How does a small helical protein grip a surface where greasy side chains lie right beside charged ones? It has to bury the nonpolar groups, give the charges partners or leave them in water, and do both with side chains its own fold can tolerate. The surface here belongs to an anti-sigma factor antagonist from an Acidobacteriota bacterium, and the binder is a 91-residue minibinder. All structures and binding outcomes below come from computer prediction, with no experimental measurement behind them.

Target sequence: MGSQTMPLEITQRETNGIYLLALKGRLVLGQENGGLLAMTDNLLASGATRIVINLEQVNYVDSAGLGALIEIHRKTKAKGGGLKLCNLGPNLRRALEIARLLPIFETCPTETAAVASF

Starting binder sequence: MSEEEKEEVRRELKFVLLLILMFLDNPEVYSEEQRSELADEYVEKLEYLLGKIEDERRREIVRKIIEALRSFREDPEESIRIIRREIGKLN

Structure prediction before any mutation:
Amino acid sequence: MGSQTMPLEITQRETNGIYLLALKGRLVLGQENGGLLAMTDNLLASGATRIVINLEQVNYVDSAGLGALIEIHRKTKAKGGGLKLCNLGPNLRRALEIARLLPIFETCPTETAAVASF
Amino acid sequence: MSEEEKEEVRRELKFVLLLILMFLDNPEVYSEEQRSELADEYVEKLEYLLGKIEDERRREIVRKIIEALRSFREDPEESIRIIRREIGKLN
Repeated sequence: MGSQTMPLEITQRETNGIYLLALKGRLVLGQENGGLLAMTDNLLASGATRIVINLEQVNYVDSAGLGALIEIHRKTKAKGGGLKLCNLGPNLRRALEIARLLPIFETCPTETAAVASF
Repeated sequence: MSEEEKEEVRRELKFVLLLILMFLDNPEVYSEEQRSELADEYVEKLEYLLGKIEDERRREIVRKIIEALRSFREDPEESIRIIRREIGKLN
């Protein structure tokens, strides 16, 4: 792995059919978005419909990263479930506001709140 | 344009089209003023990108999306149908 391009780590957990993905690093163009999209595609293919993404440790996002969140939102909704975002930092919240996406995403202050809201 | 610049244009076009789809798929979450403002913003973004797209097929598709967005206030149902159709042609 390249020393300058370790931008996104993903930790997966599951509770009561809800899949929690904790992201750490940069949500940007490249294999990092492909890793997130591939992971969520696999979850959806296995019957998952409810995903929580914890963004507490995401410190940077670009348009490709926002696009990945959009795709996950659309795919989970199409399966009758949903995507919830939690622990939005100020930079990611600002990016969602600028793109006018904040009203579309269900956001929660914590993982516990996000899980409870399903 | 370099291949790197062409790829960036393709990425930005994909992102703008995803924003438009979210706009179309979630009309209830935007106020009337926000819908008008977003449509205007999408026209500006697409016009900028249109000047950089070399593929004539994509250029024509983007032109039709722009025209439909410009008419959005006057005939939203027809504009939505056109935009969904044209986005569906891009793969």

The site is mostly helical, with the target's L29 and R100 on loops. The binder meets it with helix 1, helix 2 and the loop between them. Substitutions are always in the binder, and each mutant is built on and compared with the template, meaning the best design so far.

We begin with D25N+N26Q. D25, on helix 1, forms a salt bridge with the target's R74, and N26, in the loop, rests against the target's I104. The pair is predicted to diminish binding sharply. The mutant cannot be placed reliably on the target, so its contacts are unknown. Asparagine keeps the shape of aspartate without its charge, which could weaken the link to R74, but the longer side chain at 26 may also matter.

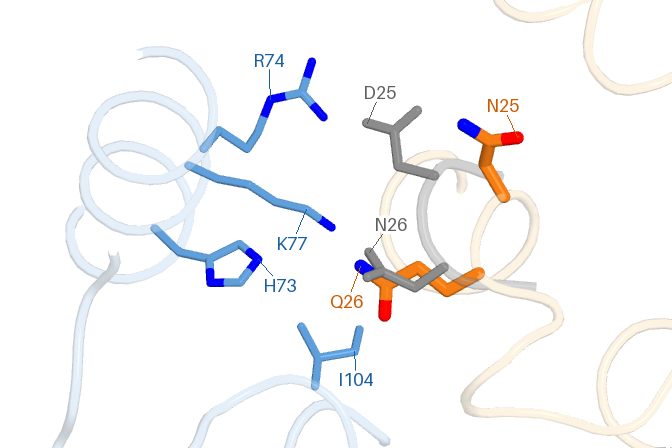
D25N+N26Q laid onto the template's pose near target H73, R74, K77 and I104, with old side chains gray, new ones orange and target residues blue. Only one of the repeated predictions is pictured each time, with dashes for its possible hydrogen bonds; a bond that most other predictions lack is treated as absent in the text.

In E37V+E41Q, both original glutamates lie on helix 2 and form salt bridges with the target's R100. This mutant is predicted to diminish binding, and its position on the target is uncertain. Neither replacement is charged, so the arginine presumably loses both of its acidic partners.

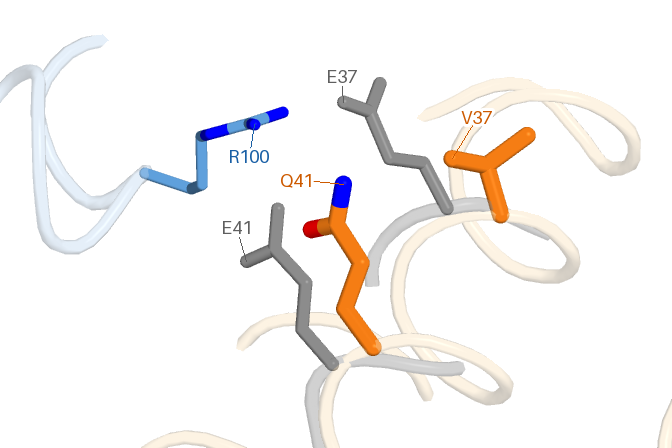
E37V+E41Q overlaid on the template's pose beside target R100.

F15Q+V29K changes a helix 1 phenylalanine that lies against target S63 and L66, and a loop valine that only grazes target P103 and I104. Binding is predicted to diminish, with no dependable arrangement to inspect. Both substitutions put polar groups where hydrocarbon was, and these are probably costlier to withdraw from water.

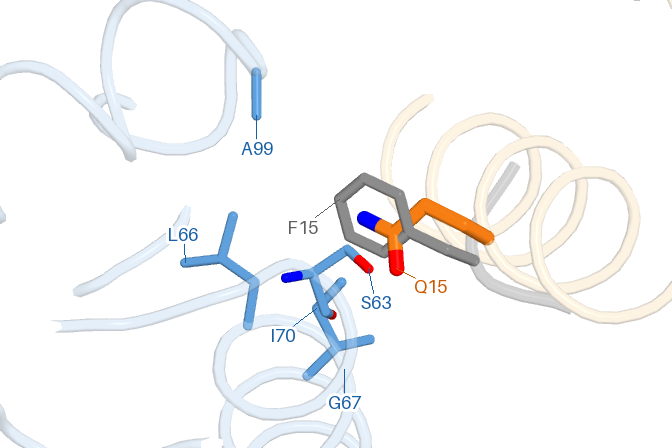
F15Q with target S63, L66, G67, I70 and A99.

Next comes R11M+E41Q. R11, on helix 1, leans on the target's L29, while E41 pairs with its R100. The prediction is that binding diminishes greatly, and no clear binding mode emerges. E41Q also appears in the milder E37V+E41Q result, which casts suspicion on R11M, although neither mutant tests a substitution alone.

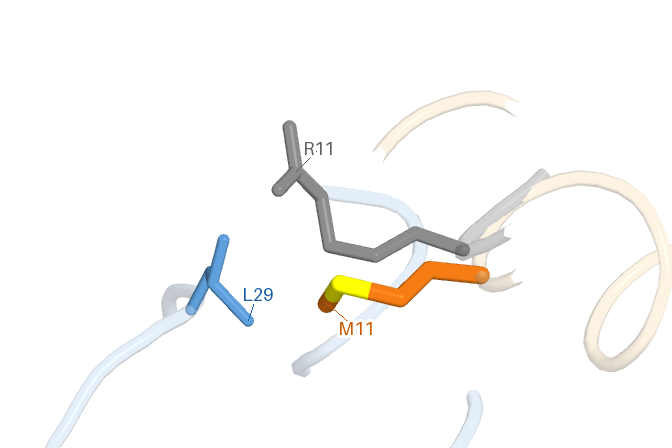
R11M overlaid on the template's pose beside target L29.

F15H+L19Y alters neighboring turns of helix 1, where F15 touches target S63 and L66 and L19 touches target L101. It is predicted to diminish binding severely. With no trustworthy model of the complex, we can only infer that polar ring nitrogens and a bulky phenol suit this nonpolar patch poorly.

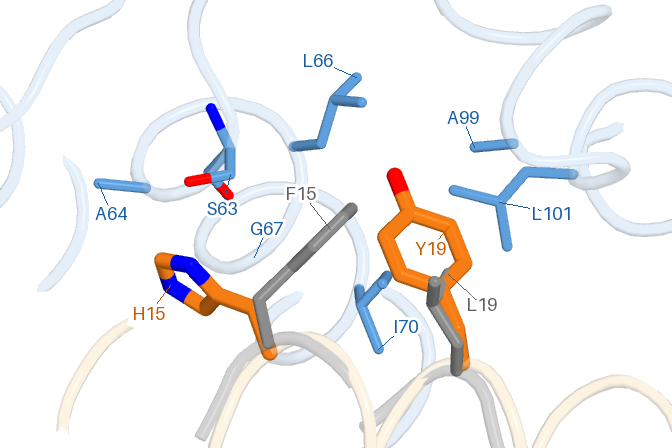
F15H+L19Y overlaid on the template's pose near target S63, L66, I70 and L101.

Now take E12N+F15L. E12, on helix 1, hydrogen-bonds to the target's S63, which F15 also touches along with L66. Predicted binding diminishes steeply, and the docking is unresolved. Leucine is nonpolar, so greasiness alone may be insufficient at 15. Equally, the shorter asparagine may fail to reach the serine.

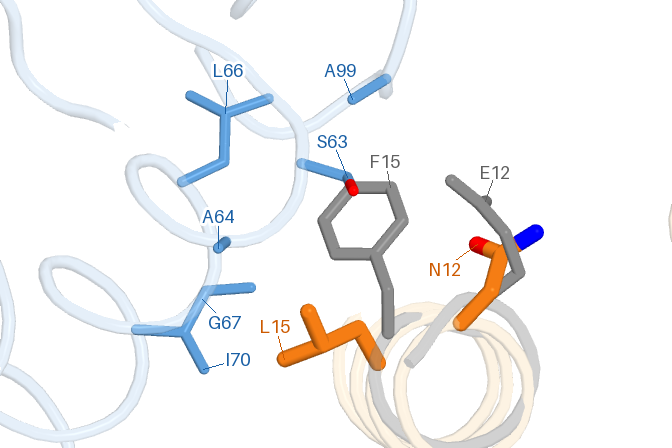
E12N+F15L overlaid on the template's pose near target S63, L66 and G67.

L18V+E37M replaces a helix 1 leucine lying over target G67 and I70, together with one acidic partner of target R100. These substitutions are predicted to diminish binding strongly, leaving no credible placement. Glycine has no side chain, so its partner must supply the bulk. Valine may be too short for that, and methionine cannot replace a salt bridge.

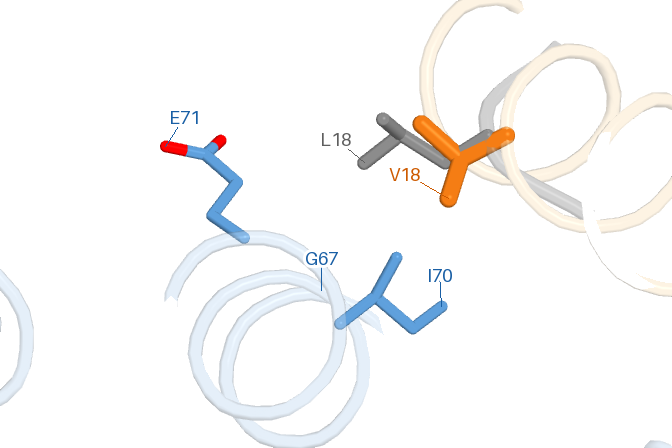
L18V overlaid on the template's pose near target G67, I70 and E71.

E37K+E41W returns to the two glutamates that pair with the target's R100. Here binding is predicted to diminish drastically. The geometry is uncertain, but electrostatics offers a likely reason: two negative charges disappear, and a positive one arrives near the arginine.

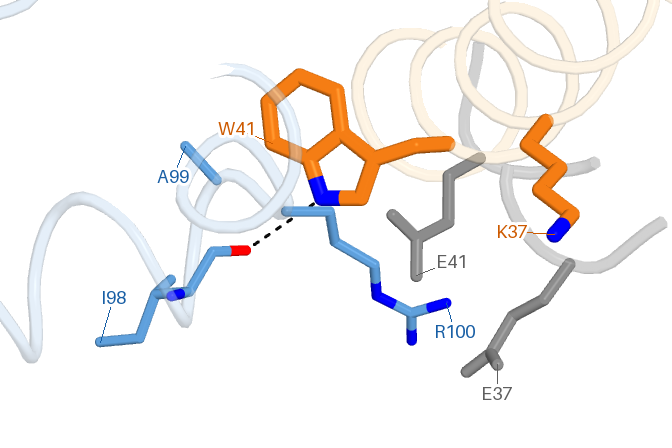
E37K+E41W with target I98, A99 and R100.

With R11N+E41Y, the affected contacts are those of R11 with target L29 and of E41 with target R100. The mutant is predicted to diminish binding by a wide margin and finds no well-defined position. Asparagine lacks the long hydrocarbon stem that arginine can lay against leucine, and tyrosine lacks glutamate's charge. Either could be responsible.

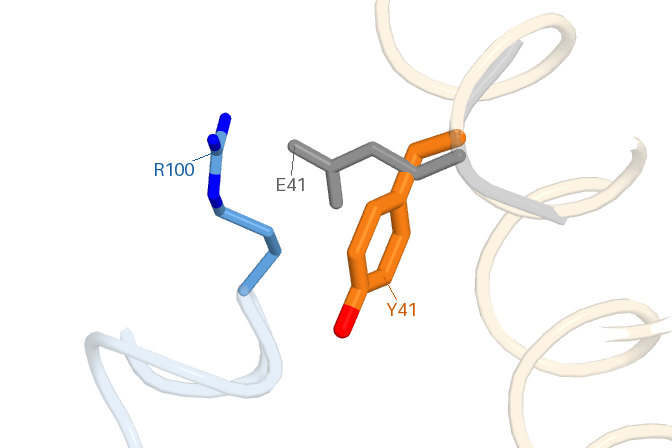
E41Y overlaid on the template's pose beside target R100.

E12L+D25I exchanges two helix 1 acids, one hydrogen-bonded to target S63 and the other paired with target R74. Binding is predicted to diminish heavily, and the modelled complex is unreliable. Hydrocarbon side chains can make neither interaction, so both target groups are probably left without their partners.

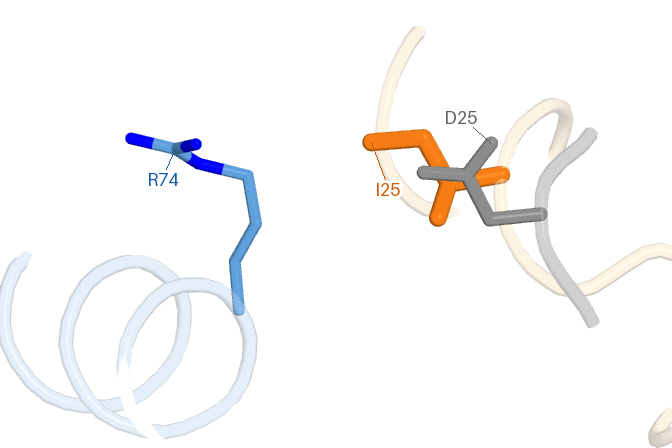
D25I beside target R74.

Consider R11E+Y30Q. R11 touches target L29, while Y30, in the loop, hydrogen-bonds to the backbone of target R100 and lies against target I104. The pair is predicted to diminish binding profoundly, with no firm picture of the contacts. Glutamine can hydrogen-bond but lacks tyrosine's reach and flat face. The charge reversal at 11 may add to the loss.

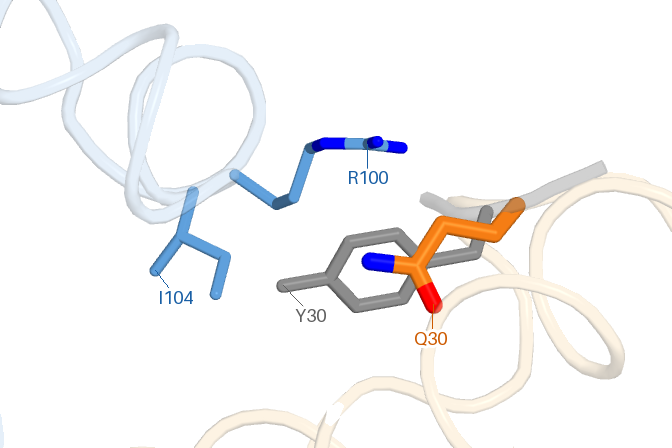
Y30Q overlaid on the template's pose near target R100 and I104.

In M22I+E41D, the methionine on helix 1 nestles among target I70, H73, R74, L101 and I104, and the glutamate pairs with target R100. This combination is predicted to diminish binding, and again the placement is doubtful. Both replacements keep their chemical class but are shorter, suggesting that reach matters at one or both positions.

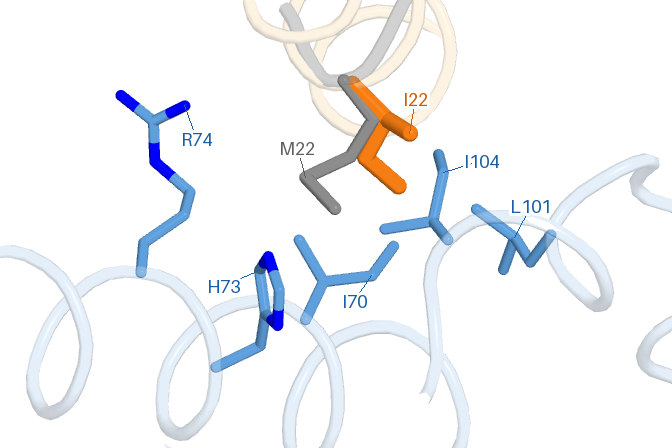
M22I overlaid on the template's pose among target I70, H73, R74, L101 and I104.

D25E+L38I changes the aspartate paired with target R74 and a helix 2 leucine resting against target R100. It is predicted to boost binding greatly, and it becomes the template. E25 keeps the salt bridge, and I38 keeps the contact with R100. Elsewhere, M22 now reaches target F105, and V29 settles against target P103 and I104. Glutamate's extra methylene may let the charges meet more comfortably, and it generally suits a helix better than aspartate, but isoleucine could deserve some or all of the credit.

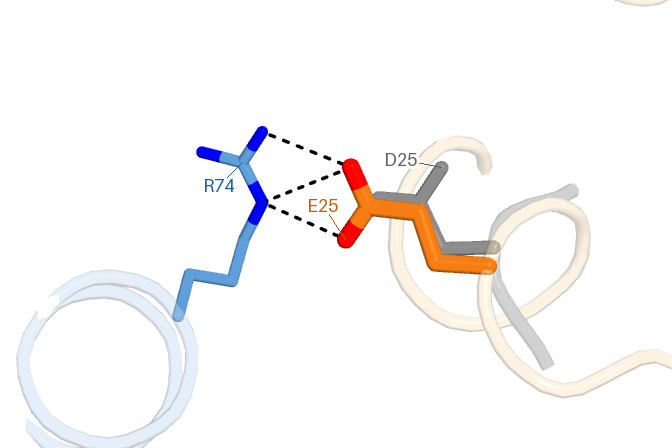
D25E beside target R74.

On this template, R11N+E41V again alters the side chains that meet target L29 and R100, respectively. Binding is predicted to diminish sharply. N11 still touches L29, but V41 has no lasting target contact. The binder's F23 now meets R100, while M22 loses target L101 and F105. The missing salt bridge and a less well seated methionine are plausible causes, though the shorter residue at 11 may contribute.

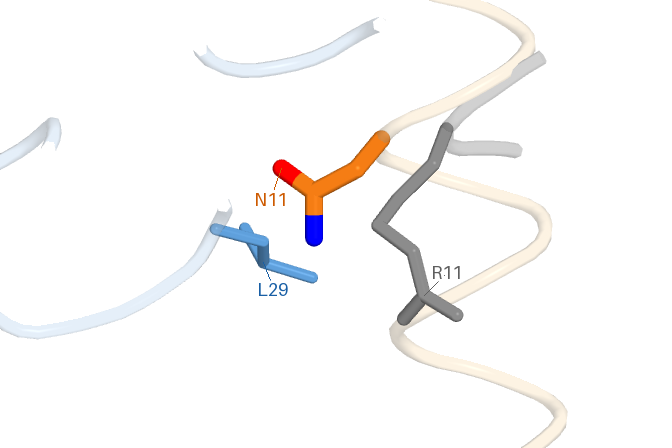
R11N beside target L29.

V29Y+I38E replaces the loop valine touching target P103 and I104 and the isoleucine touching target R100. The mutant is predicted to diminish binding greatly. Y29 retains only P103. E38 stays against R100 and adds a salt bridge, F23 also meets that arginine, and M22 loses target F105. An extra ion pair thus guarantees nothing. A third acid may repel the binder's E37 and E41, or tyrosine may be too large for the loop's contact.

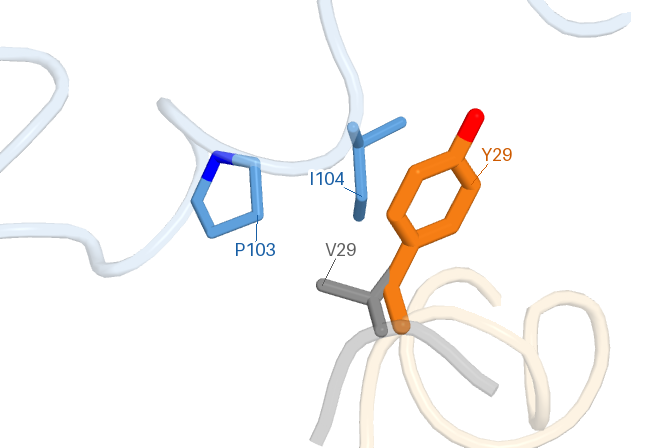
V29Y with target P103 and I104.

For F15Q+M22F, the template's F15 covers target S63, L66 and G67, and its M22 touches target I70, H73, R74, L101, I104 and F105. Predicted binding diminishes severely, and no convincing complex forms in the model. Glutamine gives up the aromatic surface at 15, while a rigid ring at 22 may not follow a hollow that flexible methionine fits.

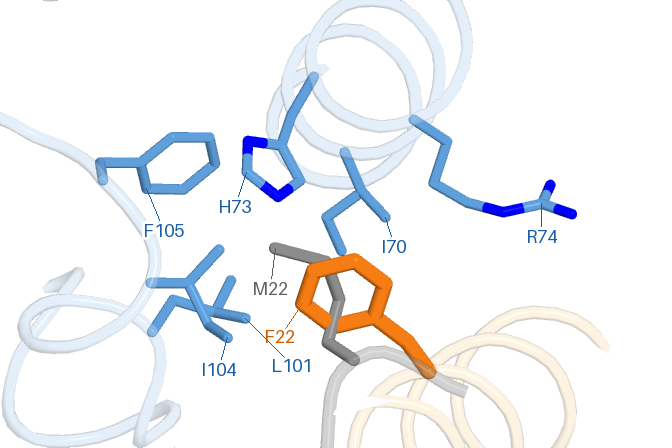
M22F among target I70, H73, R74, L101, I104 and F105.

K14Y+E37D changes a helix 1 lysine that forms a salt bridge with target E71, and a glutamate with no steady target contact in this template. It is predicted to diminish binding. Y14 hydrogen-bonds to E71, and D37 makes no steady contact either. F23 gains target R100, but L18 loses target E71, M22 loses target F105, and I38 loses R100. Trading an ion pair for a neutral hydrogen bond may cost something, as may these wider shifts.

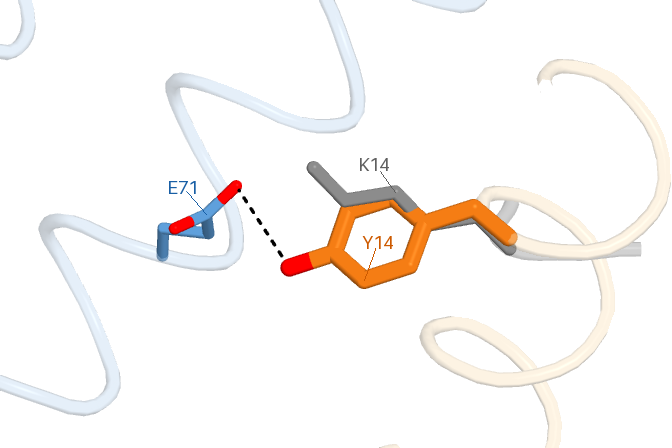
K14Y beside target E71.

L21I+A39V replaces a helix 1 leucine lying against target R74 and a helix 2 alanine with no regular target contact. The pair is predicted to boost binding and is carried forward. I21 only brushes R74, and V39 stays clear of the target. L18 loses target E71, M22 loses target F105, and V29 loses target I104. These contacts do not explain the gain, and better packing within the binder is only a guess.

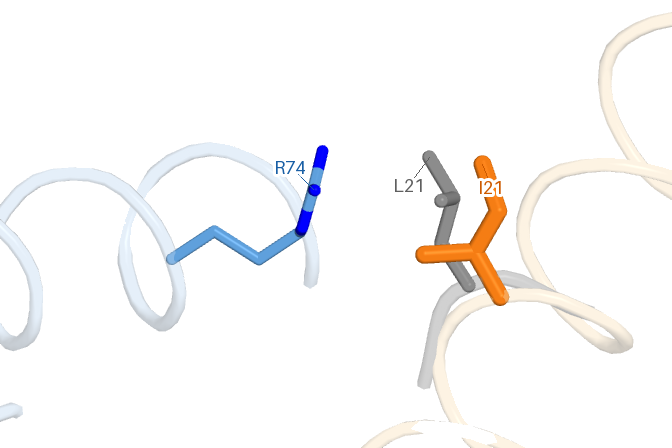
L21I beside target R74.

The best design overall is this last template, carrying L21I+D25E+L38I+A39V. It is predicted to boost binding greatly over the start, and its interface is modelled with confidence.

Final binder sequence: MSEEEKEEVRRELKFVLLLIIMFLENPEVYSEEQRSEIVDEYVEKLEYLLGKIEDERRREIVRKIIEALRSFREDPEESIRIIRREIGKLN

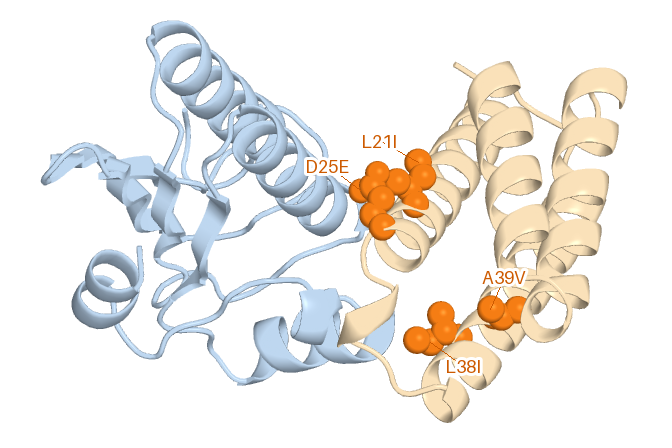
The final complex, with the target pale blue, the binder pale orange and side chains that differ from the start as orange spheres.

What does this target want? The predictions favor a nonpolar stripe along binder helix 1: phenylalanine at 15 against target S63 and L66, leucine at 18 against I70, leucine at 19 against L101, and flexible methionine at 22 among I70, H73, R74, L101 and I104. At one end, binder R11 lies against target L29. At the other, the binder's loop covers target I104 with N26 and Y30 and target P103 with a compact V29, while Y30 also hydrogen-bonds to the backbone of target R100.

Around this stripe, the predictions favor acids facing the target's arginines: glutamate at 25 for R74, and glutamates at 37 and 41 for R100, with nonpolar isoleucine at 38 alongside. They disfavor removing or reversing those charges, adding an acid at 38, making the stripe polar, and shortening or stiffening its side chains. Binder E12 and K14 are absent from the final contacts, yet the mutants replacing them fare worse, so they are best kept. Because every mutant carries two substitutions, each single-position preference remains an inference.